# Editing a nanobody against a lipocalin-like protein

The starting design is a 112-residue nanobody that sits against strands of a lipocalin-like domain-containing protein from Phycisphaerae, possibly a single domain of it. All structures here are computer models, and all binding outcomes are predictions rather than measurements.

Target: MLRLRSTVALGLLLALPACTTSFRTSDLDGTWIGRDHTINSRGQSVTSKEIVLQVDDNGLINGTTTWALIDGAGGNDGDAPVAGDTEDIIGVFDATSGEFYLVETEERGFWRGRMLSRDRIQAFLVQSGDKPVAAVVRLQRRTD

Starting design: EVQLVESGGGLVQAGGSLRLSCVASGITIKFLLMAWYRQPPGNERDWVATIFFDDISYADSVKGRFTVSRDNAKNTLYLQMNSLEPEDTATYYCWDANNKIWGQGTLVTVSS

Folding the sequences together gives this model.
Amino acid sequence: MLRLRSTVALGLLLALPACTTSFRTSDLDGTWIGRDHTINSRGQSVTSKEIVLQVDDNGLINGTTTWALIDGAGGNDGDAPVAGDTEDIIGVFDATSGEFYLVETEERGFWRGRMLSRDRIQAFLVQSGDKPVAAVVRLQRRTD
Amino acid sequence: EVQLVESGGGLVQAGGSLRLSCVASGITIKFLLMAWYRQPPGNERDWVATIFFDDISYADSVKGRFTVSRDNAKNTLYLQMNSLEPEDTATYYCWDANNKIWGQGTLVTVSS
Repeated sequence: MLRLRSTVALGLLLALPACTTSFRTSDLDGTWIGRDHTINSRGQSVTSKEIVLQVDDNGLINGTTTWALIDGAGGNDGDAPVAGDTEDIIGVFDATSGEFYLVETEERGFWRGRMLSRDRIQAFLVQSGDKPVAAVVRLQRRTD
Repeated sequence: EVQLVESGGGLVQAGGSLRLSCVASGITIKFLLMAWYRQPPGNERDWVATIFFDDISYADSVKGRFTVSRDNAKNTLYLQMNSLEPEDTATYYCWDANNKIWGQGTLVTVSS
């Protein structure tokens, strides 16, 4: 009859301090800028992006997104603004998770993002249909 | 009321230079995406250049010859056009991306 001896090593489980998210709804408020690669039906571009967010106490968002061509194919289609445009957005922010969602009010663009810190955000921009767009957008807070 | 007014167009010889102005009122253009477009006679409106803060881009056909600048104190956008060619003949428009507003245009004619 073989006896297994279990030695439970009393390992000190050092609980690393969880990186607690302490975002408030106002932490997403402001202007966010960066440059990213974008792909659409015409090809690849490097674009400058700006997102202006006005976030209320309930986490509701109004704002704008702007893109400006730096290099590459430019915008979809033959629309007049092939090298930049500004779109109105609405959205929601969950300060507990740091996640936010934006929709463009006059195009089919959708943003899914999160706060990385009080000064950095990351989002996916996607739009399907006639004017397809996809990008990973990394933005930092503009300090003026 | 937002308004854009272009000026500075005219007749110029090939190889010459011209500076266009776009004076804005009712908005502050410093923070806006602004652009120059042109419409050659009998053709569609073509993109020329875009400015957004420090990011400026040009159509390939004008790179190295045209320069966009902005005077924030005068709320005015400029297009400096050098080494003009007959193919640059067009009505030139400025455009405000936020309000989707065009100016009235200014005609540039480049003769051989």

Numbering is sequential along each chain, with no antibody scheme. The binder's L33 (CDR1) and F52 (CDR2) lie over target T66 and A68, while its framework residues Y37 and W47 meet target V82. Binder D55 (CDR2) and K100 (CDR3) form salt bridges with target R35 and D85, respectively.

Each trial edits the running best, initially this design. Edits always name binder residues.

## Trial 1: L33N

L33 rests against target T66, A68 and G84. What does L33N do to predicted binding?

Result: It weakens it sharply, and no reliable pose emerges. A polar amide probably suits this compact patch poorly, since burying it costs hydrogen bonds to water.

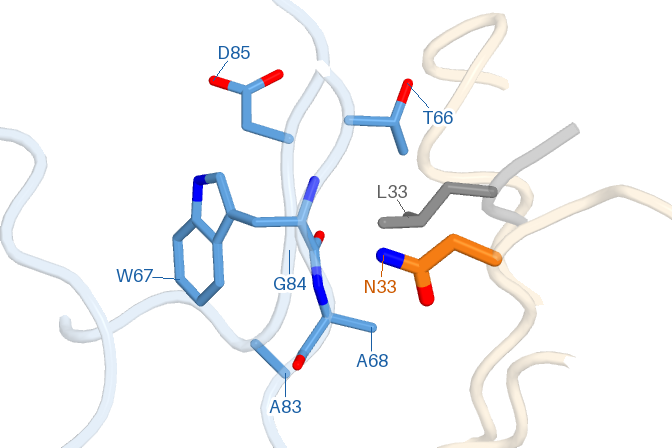
L33N near target T66, A68 and G84, with the old side chain gray, the new one orange and target residues blue. Here and below, any dashes link polar atoms that lie close in one sampled model; the description keeps to bonds found in a majority of the models.

## Trial 2: D55F and A97S

D55 pairs with target R35, hydrogen-bonds to S48 and touches I70. A97, in CDR3, contacts target D85. Is this variant predicted to bind more strongly or weakly than the running best?

Result: Far more weakly, and its placement is uncertain. Phenylalanine can make neither of aspartate's polar interactions, a plausible cause, though the edits are not separated here.

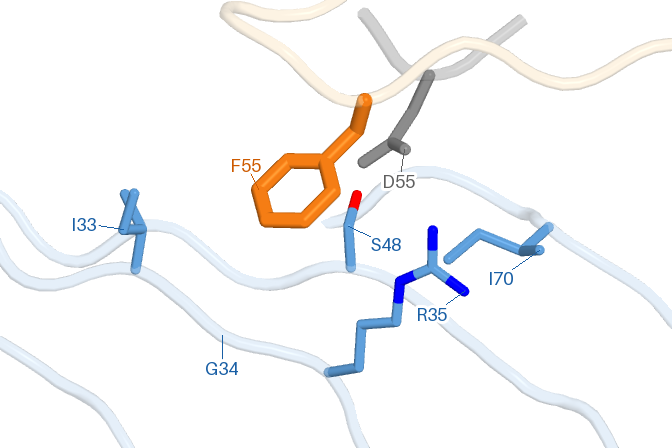
D55F beside target R35, S48 and I70.

## Trial 3: F52L and A97N

F52 covers target E50, T66 and A68, and A97 touches target D85. Is predicted binding impaired by F52L with A97N?

Result: Yes, severely. The model finds no dependable arrangement. Losing the broad ring may matter, but either edit could be responsible.

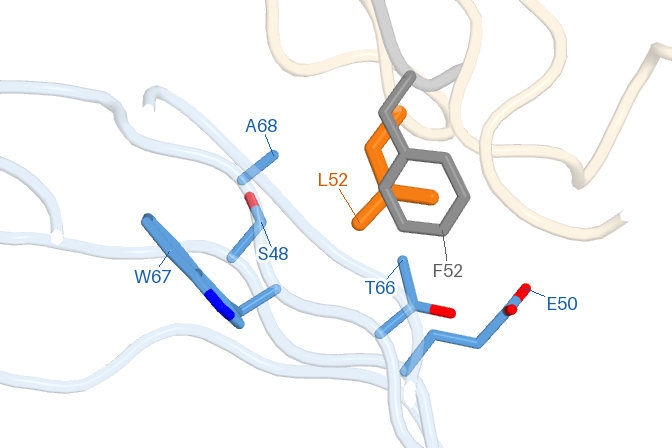
F52L near target E50, T66 and A68.

## Trial 4: D55Y

D55 reaches target R35, S48 and I70. What does D55Y alone do to modelled binding?

Result: It weakens it greatly, leaving the pose unresolved. Tyrosine can hydrogen-bond, but it is bulky and neutral, so the site probably prefers a small acid opposite the target's arginine.

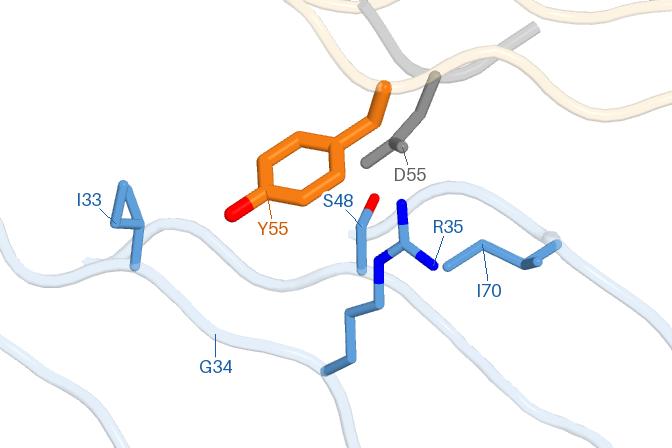
D55Y beside target R35, S48 and I70.

## Trial 5: F53Y

F53, in CDR2, only grazes target E50 and R142. Is the F53Y variant a stronger or weaker predicted binder than the running best?

Result: Stronger, and it becomes the running best. Y53 nestles against target I33, E50 and R142, hydrogen-bonding to both charged residues. The added hydroxyl likely anchors the ring. Binder F31 also gains contact with target R142, and binder F52 with target S48, while A97 loosens from target D85.

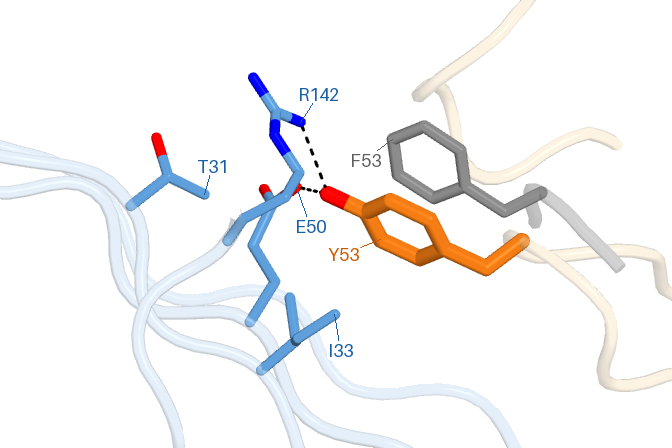
F53Y among target I33, E50 and R142.

## Trial 6: A97S

A97 now sits just within reach of target D85 and T86. Is predicted binding impaired by A97S?

Result: Not at all; it is enhanced, and the edit is kept. S97 contacts target D85 and hydrogen-bonds to T86, and binder W95 settles against D85 too. Serine seems to supply a polar partner with little extra bulk. This points to D55F as the likelier problem in trial 2, although the background differed.

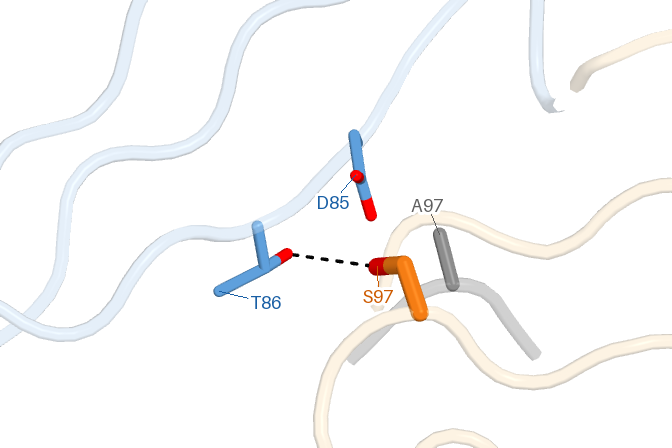
A97S next to target D85 and T86.

## Trial 7: F52N

F52 now spans target S48, E50, T66 and A68. What does F52N do to computed binding?

Result: It weakens it heavily, and no trustworthy pose is found. A small amide probably cannot replace the ring's wide nonpolar face.

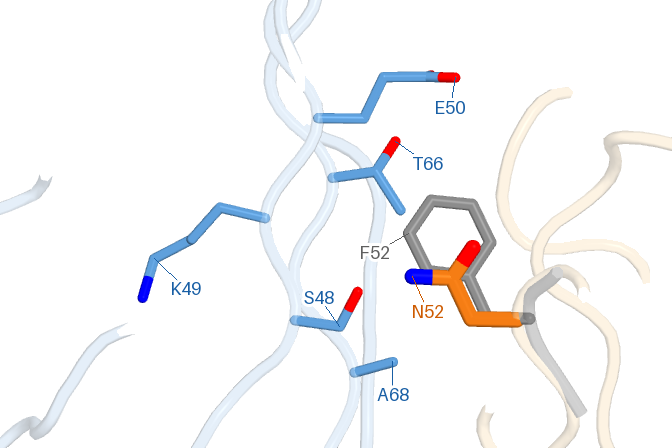
F52N laid onto the earlier design's pose, near target S48, E50, T66 and A68.

## Trial 8: F31Y

F31, in CDR1, leans on target R142. Is the F31Y variant expected to bind more strongly or weakly than the running best?

Result: Neither; it is about on par, and F31 stays. Tyrosine keeps the same contact, and its hydroxyl apparently finds no steady partner.

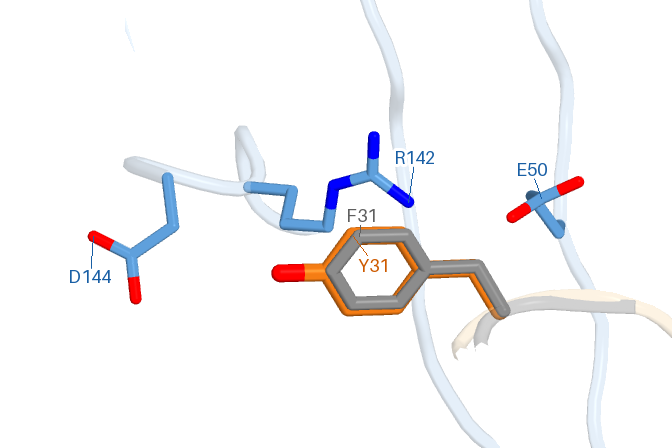
F31Y near target R142 and D144.

## Trial 9: M34L and N98R

M34, in CDR1, has no lasting target contact, and N98, in CDR3, merely brushes target T86. Is predicted binding impaired by M34L with N98R?

Result: No, it improves, and both edits carry forward. R98 forms a salt bridge with target E50, while L34 stays off the interface. The charge pair is a possible explanation, but an indirect effect of leucine cannot be excluded.

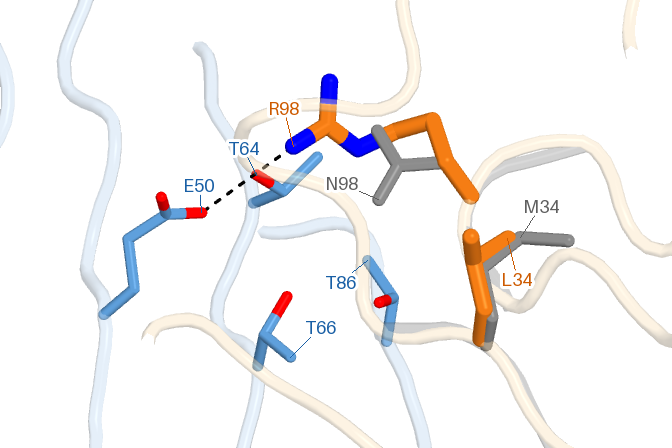
N98R and M34L, with target E50, T66 and T86.

## Trial 10: T50Y, W95N and R98N

Binder T50, in CDR2, skims target A83. In CDR3, W95 lies against target D85 and R98 pairs with target E50. What do these edits do to predicted binding?

Result: They weaken it greatly. Y50 reaches target A83 and G84, and N98 trades the salt bridge for a hydrogen bond to target T66. N95 makes no steady contact, and binder S97 loses hold of target D85 and T86. A loosened CDR3 may explain the drop, but no edit is isolated.

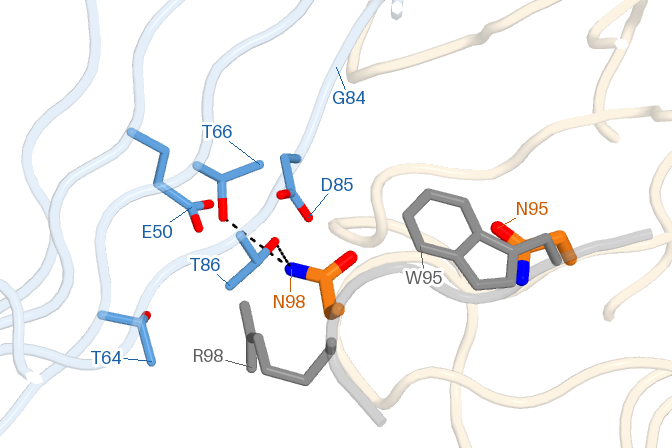
R98N and W95N near target E50, T66, D85 and T86.

## Trial 11: F31Y

F31 still touches target R142, now in a design carrying L34 and R98. Is the F31Y variant a stronger or weaker predicted binder than the running best?

Result: About level, so it is not kept. Y31 again contacts only target R142, suggesting that either ring serves.

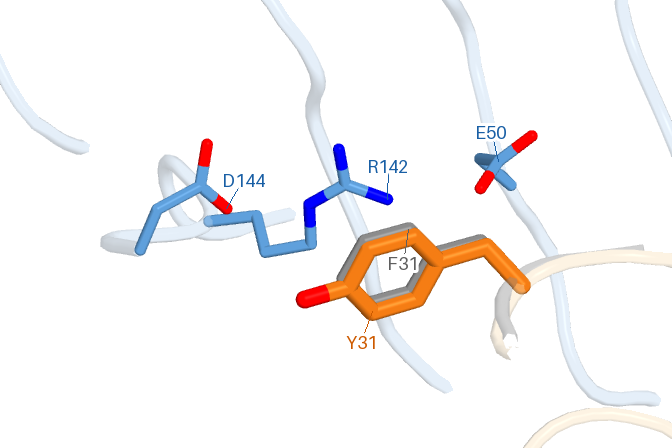
F31Y with target E50, R142 and D144.

## Trial 12: F31K, D55Y and R98V

F31 meets target R142, D55 engages target R35, S48 and I70, and R98 pairs with target E50. Is modelled binding impaired by these edits?

Result: Yes, badly. K31 gains a salt bridge to target D144, but those to R35 and E50 vanish. Y55 merely rests against target S48 and I70, V98 touches target T86, and binder Y53 loses its hydrogen bond to target R142. Given trial 4, D55Y is a likely contributor, though the others may share the blame.

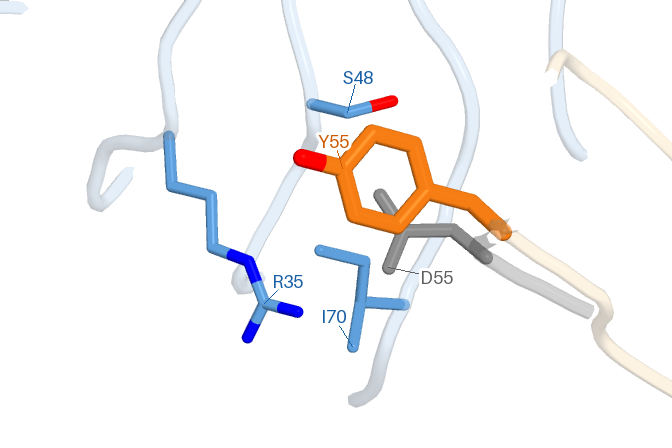
D55Y with target R35, S48 and I70.

## Trial 13: F31Y, T50I and I56T

F31 contacts target R142, binder T50 hardly reaches target A83, and I56, in CDR2, has no steady target partner. What do these edits do to predicted binding?

Result: They strengthen it, and all three are kept. I50 fits against target A68, L69 and A83, and binder W47 gains contact with L69. Y31 keeps target R142 and adds a hydrogen bond to the backbone of D144, while T56 stays clear of the target.

Since F31Y alone changed little, isoleucine filling a nonpolar patch is a plausible but unproven cause. R98 loses its salt bridge to target E50, so that pairing appears dispensable here.

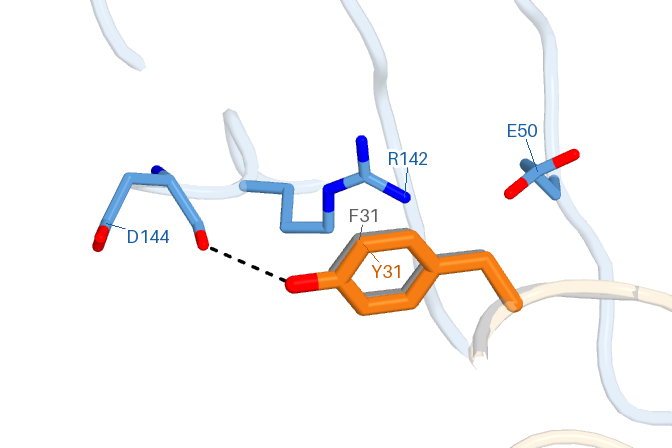
F31Y beside target R142 and D144.

## Trial 14: F52L

F52 lies across target S48, E50, T66 and A68. Is the F52L variant predicted to bind more strongly or weakly than the running best?

Result: More weakly, so F52 stays. Leucine keeps the other contacts but loses target E50, and the return of binder R98's salt bridge to E50 does not compensate. Together with F52N, this suggests that the ring's size and shape matter as well as its hydrophobicity.

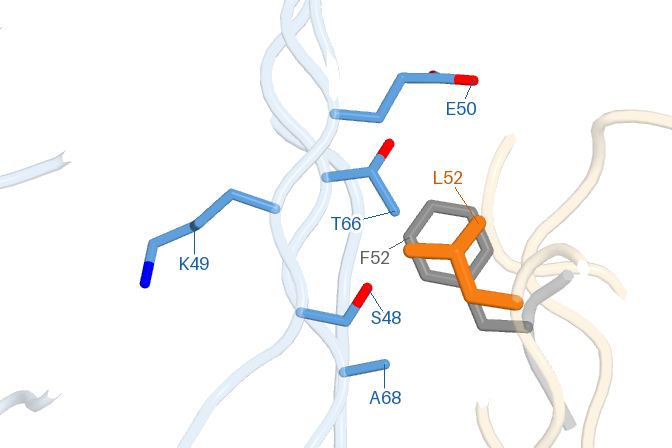
F52L among target S48, E50, T66 and A68.

## Trial 15: S57N

S57, in CDR2, hydrogen-bonds to the backbone of target L69. Is predicted binding impaired by S57N?

Result: No, it is roughly preserved, and S57 stays. N57 bonds to the backbone of both target L69 and I70, but binder W47 loses contact with L69. The gain and loss may cancel.

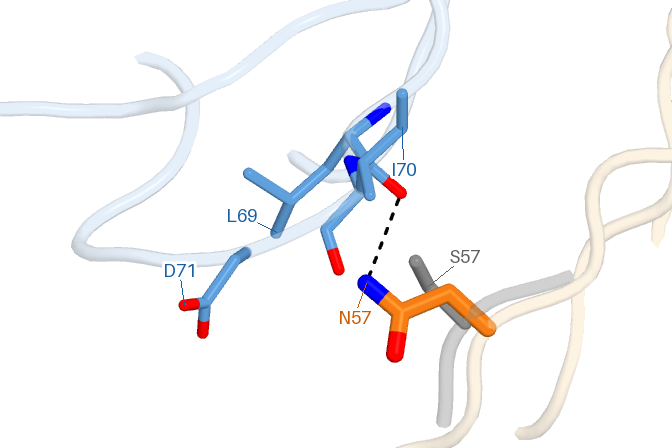
S57N beside target L69 and I70.

## The final design

The overall best comes from trial 13 and carries F31Y, M34L, T50I, F53Y, I56T, A97S and N98R. It is predicted to bind far better than the start, with a confidently modelled interface.

Final design: EVQLVESGGGLVQAGGSLRLSCVASGITIKYLLLAWYRQPPGNERDWVAIIFYDDTSYADSVKGRFTVSRDNAKNTLYLQMNSLEPEDTATYYCWDSRNKIWGQGTLVTVSS

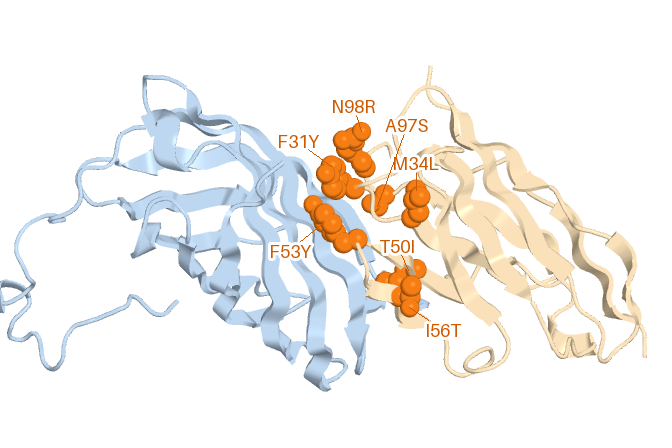
The whole final complex, with the target pale blue, the binder pale orange and side chains that differ from the start as orange spheres.

## What this target wants

The predictions favor nonpolar side chains over target T66, A68, L69 and A83: leucine at binder position 33 and phenylalanine at 52, with W47 and I50 alongside, though these last two are not tested singly.

Around that patch, they favor matched polar groups. Binder D55 faces target R35, Y53 bonds to target E50 and R142, and S97 bonds to target T86. Binder W95 and K100 meet target D85, although their individual importance is not established. Position 31 accepts phenylalanine or tyrosine, and 57 accepts serine or asparagine.

The predictions argue against asparagine at 33 or 52, shrinking the ring at 52 to leucine, and replacing the acid at 55 with an aromatic. A new salt bridge alone is no assurance of better predicted binding when established contacts are lost with it.